The target is the transcription elongation factor GreA/GreB C-terminal domain-containing protein from Colwelliaceae.

Target sequence: MKKPKLIISHEDYDGLHSMIENEEFAPSHALLIDELERAKTVDKVKLPSNVVRMNSTVTFTMLSTQKTFALKLVYPKDTKETGTLSILTPVGSALIGLSIGQEIEWPLGNSKTTIVHIDSIEYSE

Starting minibinder sequence: NKEIKKLIKKFFKILKNFLKEIKKKQDEKGKQLIGLLIFLLEELEKDESDNYREEYYWIKEIYFAFKMSFPNADKKKFKKLDKILEKIKKKLNQ

Co-folded model of the target and the binder:
């Protein structure tokens, strides 16, 4: 299924856009660029609480293996902390904008056999 | 291209072993991240297509996630992996 239109705060949109401008563009990054081009930006207070955003801790399950991970979605500059997942990874770029209970097909591999389920999201202001 | 395939296989082997070594030294959160990266490499390794350009970009993203999260790990291994990755890139652009 196609990923829905990204709803994102003005702050996160500007941060992601600035990050992409300073990185070497590659086909693997094209999905994030496309998401930002289609994004709806909102004030931070209007962003739904059940949606993955930058600096959210996301608990997700890989349905093929039933393995569960809890990792904080961050900008690359912040990946020095353990338990963080860069937005530039295939998983990171797939998670942003998803809601609790949503499933999305993992983009790695030509078979696309792995589905990711969003179990919970923790976000602190 | 047989040379690119050989380089990619070498990259997978070295990086996966490196990830396993670092994983042993991590707390639970670090183990979760490295476990995810190993899982991603293993899923990509199952890909038997000859789309080496796409494979190169996916291994690069996994590698950079690791390098950025553990920048003070074995720098000799980072240099070796960087060289292999550059060789793959050069072959793809020929």
């Amino acid at each position: 299924m196609k990923k829905p239109k990204l709803i994102i705060s003005h702050e996160d949109y500007d941060g992601l856009h600035s990050m992409i401008e300073n990185e070497e563009f590659a086909p693997s990054h094209a999905l994030l660029i496309d998401e930002l081009e289609r994004a709806k930006t909102v004030d931070k207070v209007k962003l739904p609480s059940n949606v993955v955003r930058m600096n959210s801790t996301v608990t997700f399950t890989m349905l093929s293996t039933q393995k569960t991970f809890a990792l904080k979605l961050v900008y690359p500059k912040d990946t020095k902390e353990t338990g963080t997942l860069s937005i530039l990874t295939p998983v990171g770029s797939a998670l942003i904008g998803l809601s609790i209970g949503q499933e999305i097909e993992w983009p790695l591999g030509n078979s696309k056999t792995t589905i990711v389920h969003i179990d919970s999201i923790e976000y602190s202001e | 291209n047989k040379e690119i395939k050989k380089l990619i296989k070498k990259f997978f082997k070295i990086l996966k072993n490196f990830l396993k070594e670092i994983k042993k030294k991590q707390d639970e959160k670090g183990k979760q991240l490295i476990g995810l990266l190993i899982f991603l490499l293993e899923e990509l390794e199952k890909d038997e297509s000859d789309n080496y350009r796409e494979e190169y970009y996916w291994i690069k993203e996994i590698y950079f996630a690791f390098k950025m999260s553990f920048p003070n790990a074995d720098k000799k291994k980072f240099k070796k992996l960087d060289k292999i990755l550059e060789k793959i890139k050069k072959k793809l652009n020929q």

All structures and binding outcomes here are computer predictions rather than measurements.

Step 1 makes three replacements in the binder: F39Y, E61H and S69K. Phe39 rests on the target's Met62, Thr65 and Thr114, Glu61 meets its Pro90, and Ser69 grazes its Thr79, Lys80 and Thr84. The combination is predicted to be harmful and is dropped. The variant cannot be placed reliably, so no contact explains the loss.

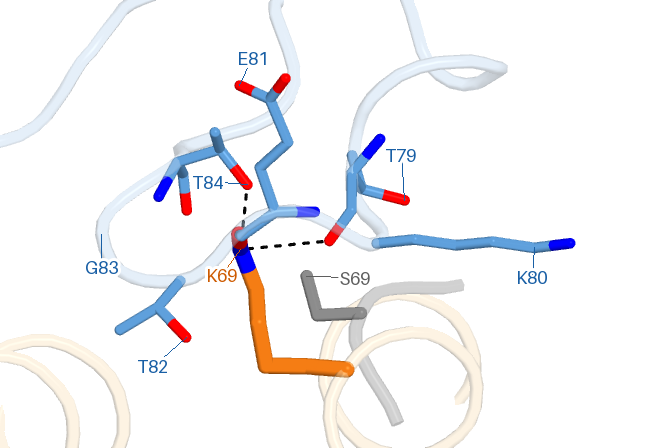
S69K near target Thr79, Lys80 and Thr84, with the old side chain gray, the new one orange and target residues blue. The close-ups each come from a single predicted structure, whose polar contacts are dashed; the text goes by what most predictions agree on, which may be fewer bonds.

Step 2 tries E61S alone, shortening the side chain that meets target Pro90. This is predicted to be harmless but is not kept. Serine only brushes the target's Ser28 and Leu88 to Pro90, suggesting that Glu61 contributes little in this pose.

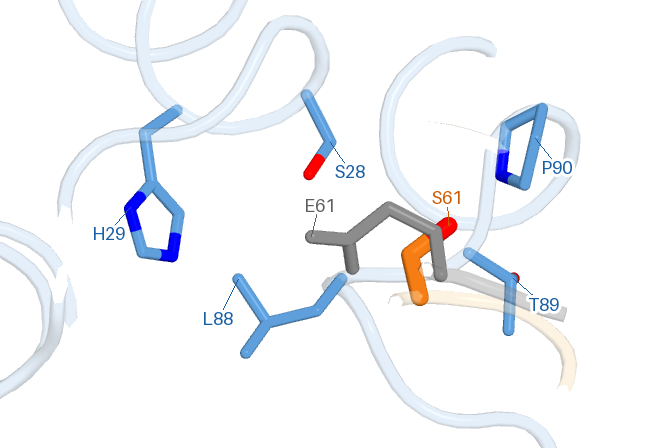
E61S near target Ser28, Leu88 and Pro90.

Step 3 combines L36Y, F39Y and E61M. Binder Leu36 lies against the target's Phe60, Phe69 and Leu85, Phe39 by its Met62, and Glu61 by its Pro90. The prediction is harmful, and the starting design stays. No dependable pose emerges; tyrosine may crowd the hydrophobic site around position 36, but that replacement is not isolated.

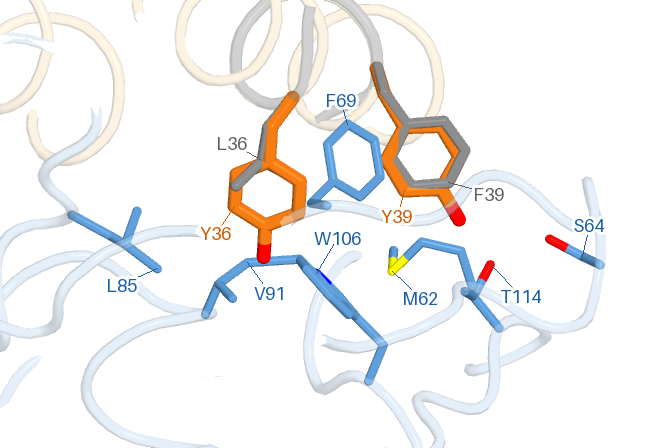
L36Y and F39Y laid onto the earlier pose, near target Met62, Phe69 and Leu85.

Step 4 places an aromatic ring at the contact with target Pro90, through E61Y. It is predicted to be harmless and is not retained. Tyrosine hydrogen-bonds to the target's Glu24 backbone and touches its Ala26 and Leu88, apparently trading one set of contacts for another of similar value.

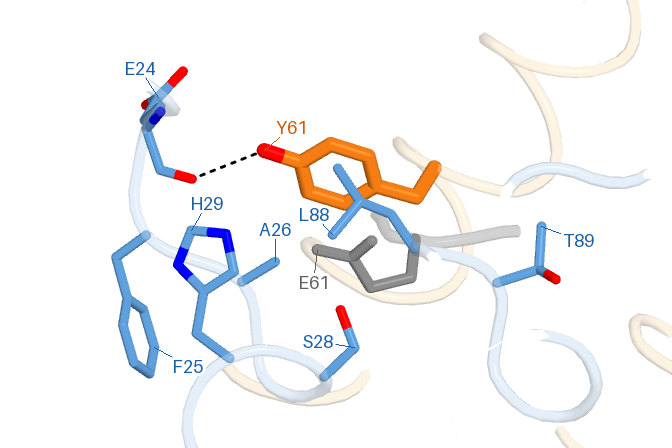
E61Y near target Glu24, Ala26 and Leu88.

Step 5 pairs L36A, at the target's Phe60, Phe69 and Leu85, with E61I, at its Pro90. The pair is predicted to be harmful and is discarded. The binder's placement becomes uncertain. Since position 61 has tolerated two different side chains, lost hydrophobic bulk at 36 is the likelier cause.

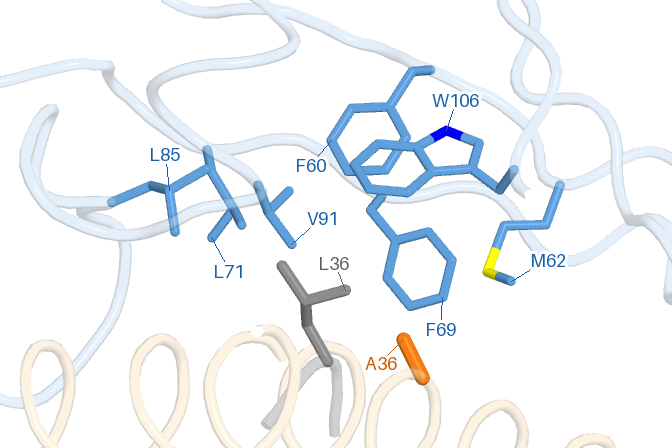
L36A near target Phe60, Phe69 and Leu85.

Step 6 introduces L33I and L40Y. Leu33 touches the target's Leu71, and Leu40 its Val91, Trp106 and Leu108. Together they are predicted to be harmless, and neither is kept. Ile33 still reaches target Leu71, while Tyr40 covers the target's Pro90, Trp106 and Leu108 and hydrogen-bonds to its Pro107 backbone. This surface seems to accept a ring without rewarding it.

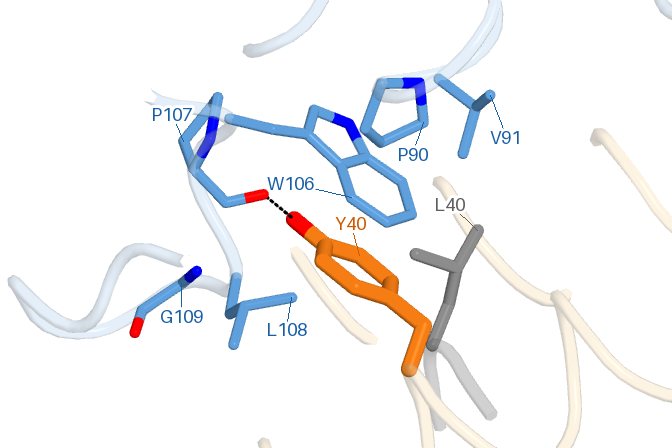
L40Y near target Trp106, Pro107 and Leu108.

Step 7 makes K29T, where lysine lightly touches target Thr82 and Gly83. The replacement is predicted to be harmful and is rejected. No reliable complex results, which such faint contacts do not explain. Threonine's branched side chain may suit the binder's second helix less well.

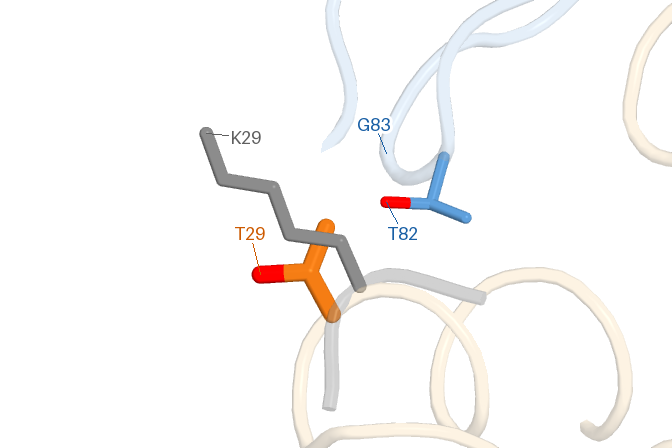
K29T near target Thr82 and Gly83.

Step 8 makes N51I in a binder loop and E55T in the third helix, neither position having a steady target contact. The pair is predicted to be helpful and gives the best design so far. Ile51 lies against target Asn110, Thr55 hydrogen-bonds to it, and binder Asp47 gains a bond to its backbone. Holding this target loop probably matters, though neither replacement can claim the credit alone.

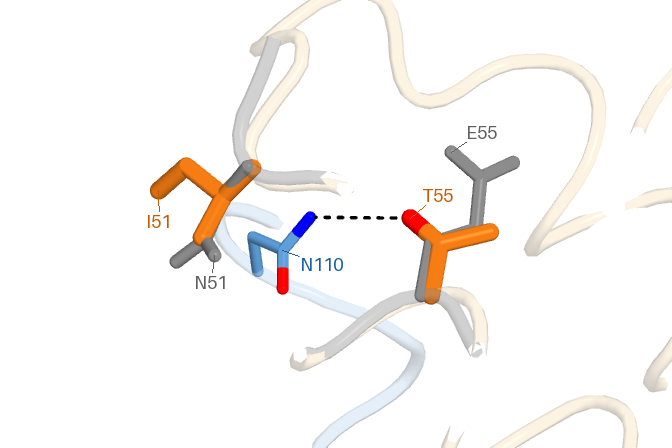
N51I and E55T near target Asn110, with the old binder laid onto the new pose.

Step 9 tries E61K, M68L and P71Y on that design. Glu61 now skims the target around Ser28 and Pro90, Met68 makes a backbone hydrogen bond with target Thr79, and Pro71 has no steady partner. The set is predicted to be very harmful and is dropped. Without a trustworthy pose, the charge reversal cannot be separated from the other changes.

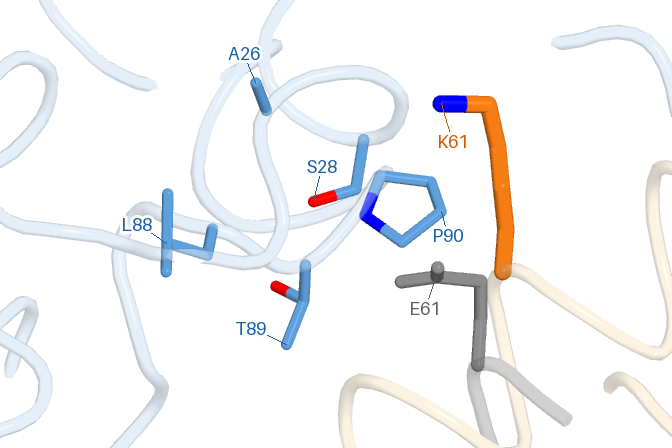
E61K near target Ala26, Ser28 and Pro90.

Step 10, W58L, shrinks a side chain lying on target Pro90 and Gly109. The change is predicted to be harmless, although tryptophan stays. Leucine keeps only the Gly109 contact, and binder Tyr57 leaves target Pro27, so the large ring appears dispensable at this stage.

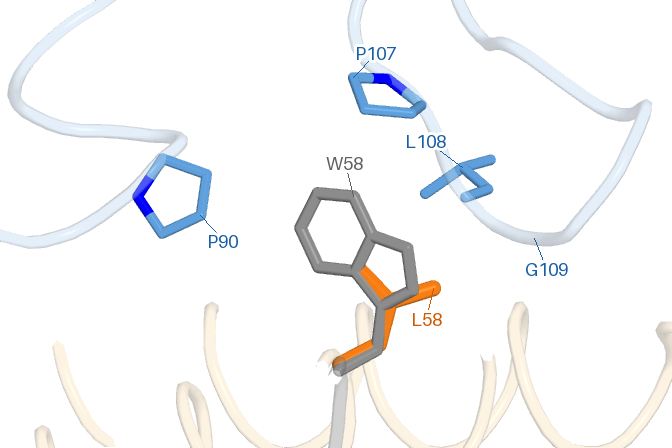
W58L near target Pro90 and Gly109.

Step 11 combines F39A, E43Y and E61I. Phe39 covers the target's Met62, Thr65 and Phe69, Glu43 touches its Leu108, and Glu61 grazes its Pro90 region. Predicted to be harmful, the set is discarded. Tyr43 spreads over the target's Met62, Ser64, Leu108, Thr113 and Thr114, and Ile61 meets its Pro90. However, Ala39 scarcely reaches the target, and binder Asp47 loses its bond to target Asn110. These losses may outweigh the added packing.

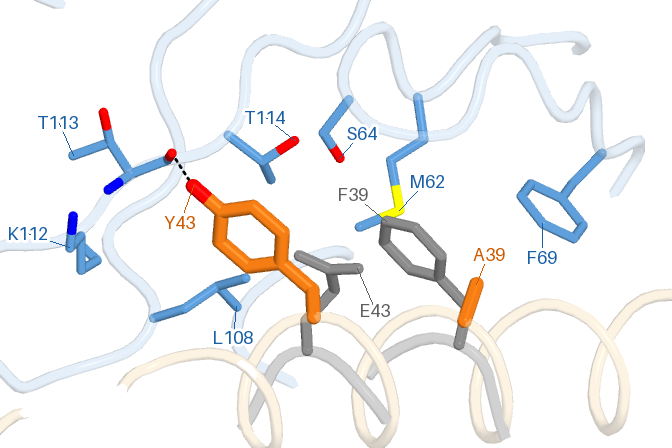
E43Y and F39A near target Met62, Phe69, Leu108 and Thr113.

Step 12 makes F39Y, at the target's Met62, Thr65 and Phe69, and E54M, at its Asn110. This is predicted to be helpful, and both are carried forward. Tyr39 stays on the target's Met62 and Thr65 and hydrogen-bonds to its Ser64 and Thr114, while Met54 only brushes its Asn110. A ring with a hydroxyl plausibly suits this partly polar patch, though Met54 may contribute. F39Y also appears in steps 1 and 3, so a losing combination need not rule out its members.

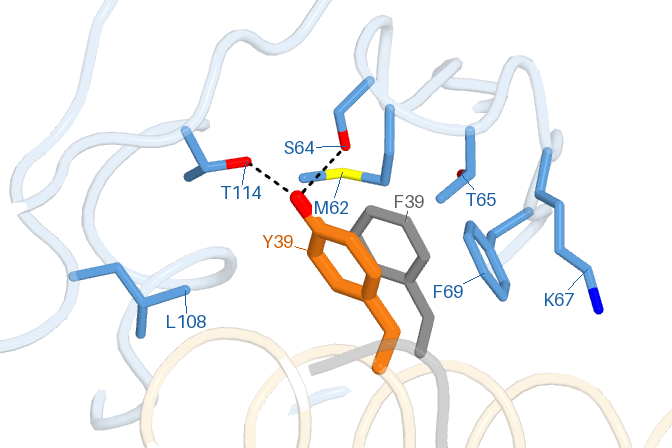
F39Y near target Met62, Ser64 and Thr114.

Step 13 tests E43D and M54Q, where Glu43 leans on target Leu108 and Met54 grazes target Asn110. The prediction is very harmful, and neither is adopted. The binding arrangement is unresolved. Aspartate's shorter reach and weaker preference for helices offer one possible reason.

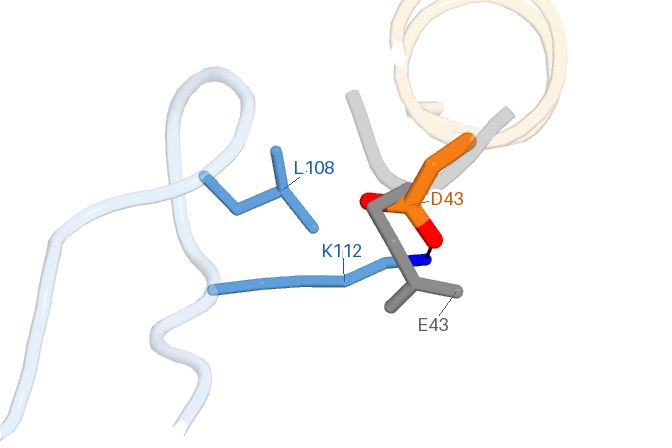
E43D near target Leu108 and Lys112.

Step 14 makes Y57L, where tyrosine sits against target Phe25 and Pro27. It is predicted to be helpful and joins the best design so far. Leucine touches the same residues, so the contacts do not explain the gain; a compact hydrophobic side chain may simply fit better.

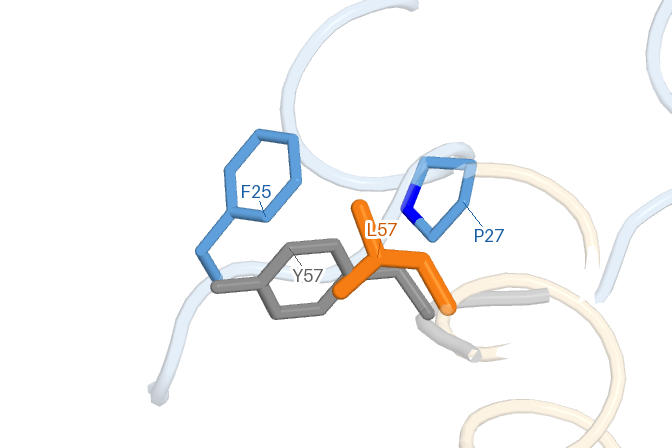
Y57L near target Phe25 and Pro27.

Step 15 combines G30A, I51N and M68R. Gly30 makes a backbone hydrogen bond with the target's Thr82, Ile51 holds its Asn110, and Met68 now touches its Pro76. The three together are predicted to be helpful and are kept. Ala30 preserves the backbone bond, and the restored Asn51 hydrogen-bonds to target Asn110. Arg68 retains the Pro76 contact, adding a salt bridge with target Glu23 and a backbone bond with target Thr79. The charge pair is a plausible contributor, as is a helix steadied by alanine.

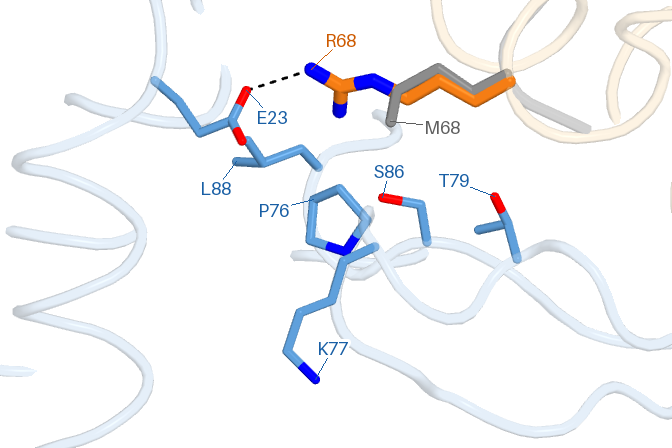
M68R near target Glu23, Pro76 and Thr79.

Step 16 introduces D27L and E61W. Binder Asp27 grazes target Thr82, while Glu61 now nestles among the target's Ala26, Pro27, Ser28 and Pro90, hydrogen-bonding to the side chain and backbone of Ser28. The pair is predicted to be very harmful and is dropped. No convincing pose is found. Tryptophan probably cannot reproduce glutamate's bonds, though D27L may share the blame.

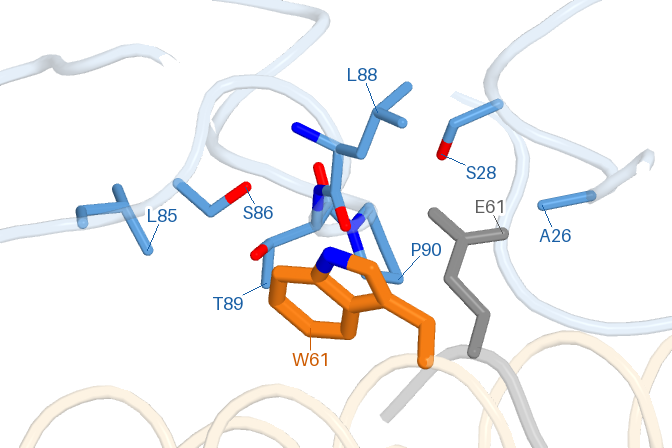
E61W laid onto the earlier pose, near target Ala26, Ser28 and Pro90.

Step 17 makes Q32Y and I62H. Gln32 hydrogen-bonds to the target's Ala70 backbone and touches its Leu71, and Ile62 rests on its Pro90. These replacements are predicted to be very harmful and are rejected. Tyr32 reaches target Phe69 and Leu71 but lacks the bond. His62 stays on target Pro90, which binder Leu40 leaves, and contacts with target Thr82 are lost. The missing Ala70 bond or a polar ring against proline could be responsible.

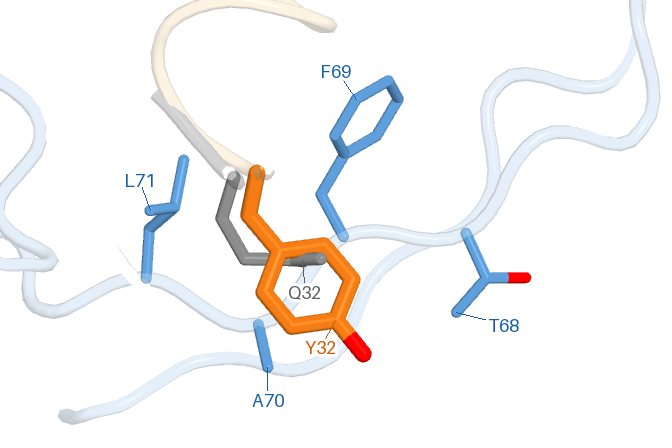
Q32Y near target Phe69, Ala70 and Leu71.

Step 18 pairs Y39H with L57M. Tyr39 bonds to the target's Ser64 and Thr114, and Leu57 touches its Pro27. The result is predicted to be harmless and is not carried forward. His39 remains on target Met62 and Thr65 without those bonds, while Met57 meets target Phe25 and Pro27. Tyrosine's bonds may be dispensable, or the shifted packing may compensate.

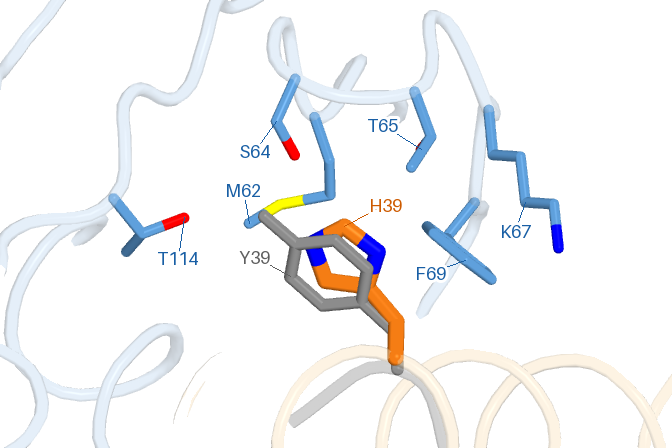
Y39H near target Met62, Ser64 and Thr114.

Step 19 tries E61A alone, removing the carboxylate bonded to target Ser28. It is predicted to be very harmful, so glutamate stays. Alanine just brushes target Ala26 and Leu88, and binder Trp58 loses target Pro107 and Leu108. The contrast with step 2 suggests that Glu61 becomes important once the surrounding interface seats it against Ser28.

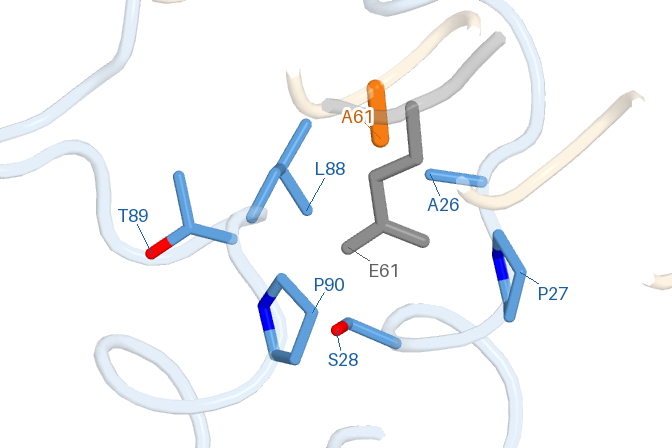
E61A near target Ala26, Ser28 and Pro90.

The overall best design comes from step 15 and is predicted to bind far better than the start, with a confidently modelled interface. It carries G30A, F39Y, E54M, E55T, Y57L and M68R.

Final sequence: NKEIKKLIKKFFKILKNFLKEIKKKQDEKAKQLIGLLIYLLEELEKDESDNYRMTYLWIKEIYFAFKRSFPNADKKKFKKLDKILEKIKKKLNQ

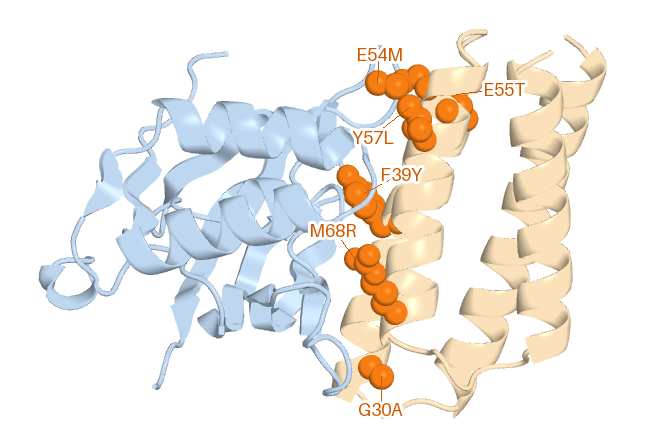
The final complex, with the target pale blue, the binder pale orange and side chains that differ from the start as orange spheres.

The predictions favor a hydrophobic center bordered by specific polar contacts. On the binder's second helix, Leu36 covers the target's Phe60, Phe69 and Leu85, and Leu40 meets its Pro90 and Leu108. Beside them, Gln32 bonds to the target's Ala70 backbone, a ring with a polar group at 39 lies on its Met62, and Glu43 reaches its Leu108. Small polar side chains at binder positions 47, 49, 51 and 55 hold target Asn110. On the third helix, the favored residues are Leu57 against target Pro27, Glu61 bonded to target Ser28, Ile62 on target Pro90 and Arg68 paired with target Glu23.

The predictions most directly disfavor threonine at binder position 29 and alanine at 61 once the Ser28 bonds have formed. Combined replacements also argue, less certainly, against resizing Leu36, removing the ring at 39, shortening Glu43, or placing aromatic rings at 32 and 62.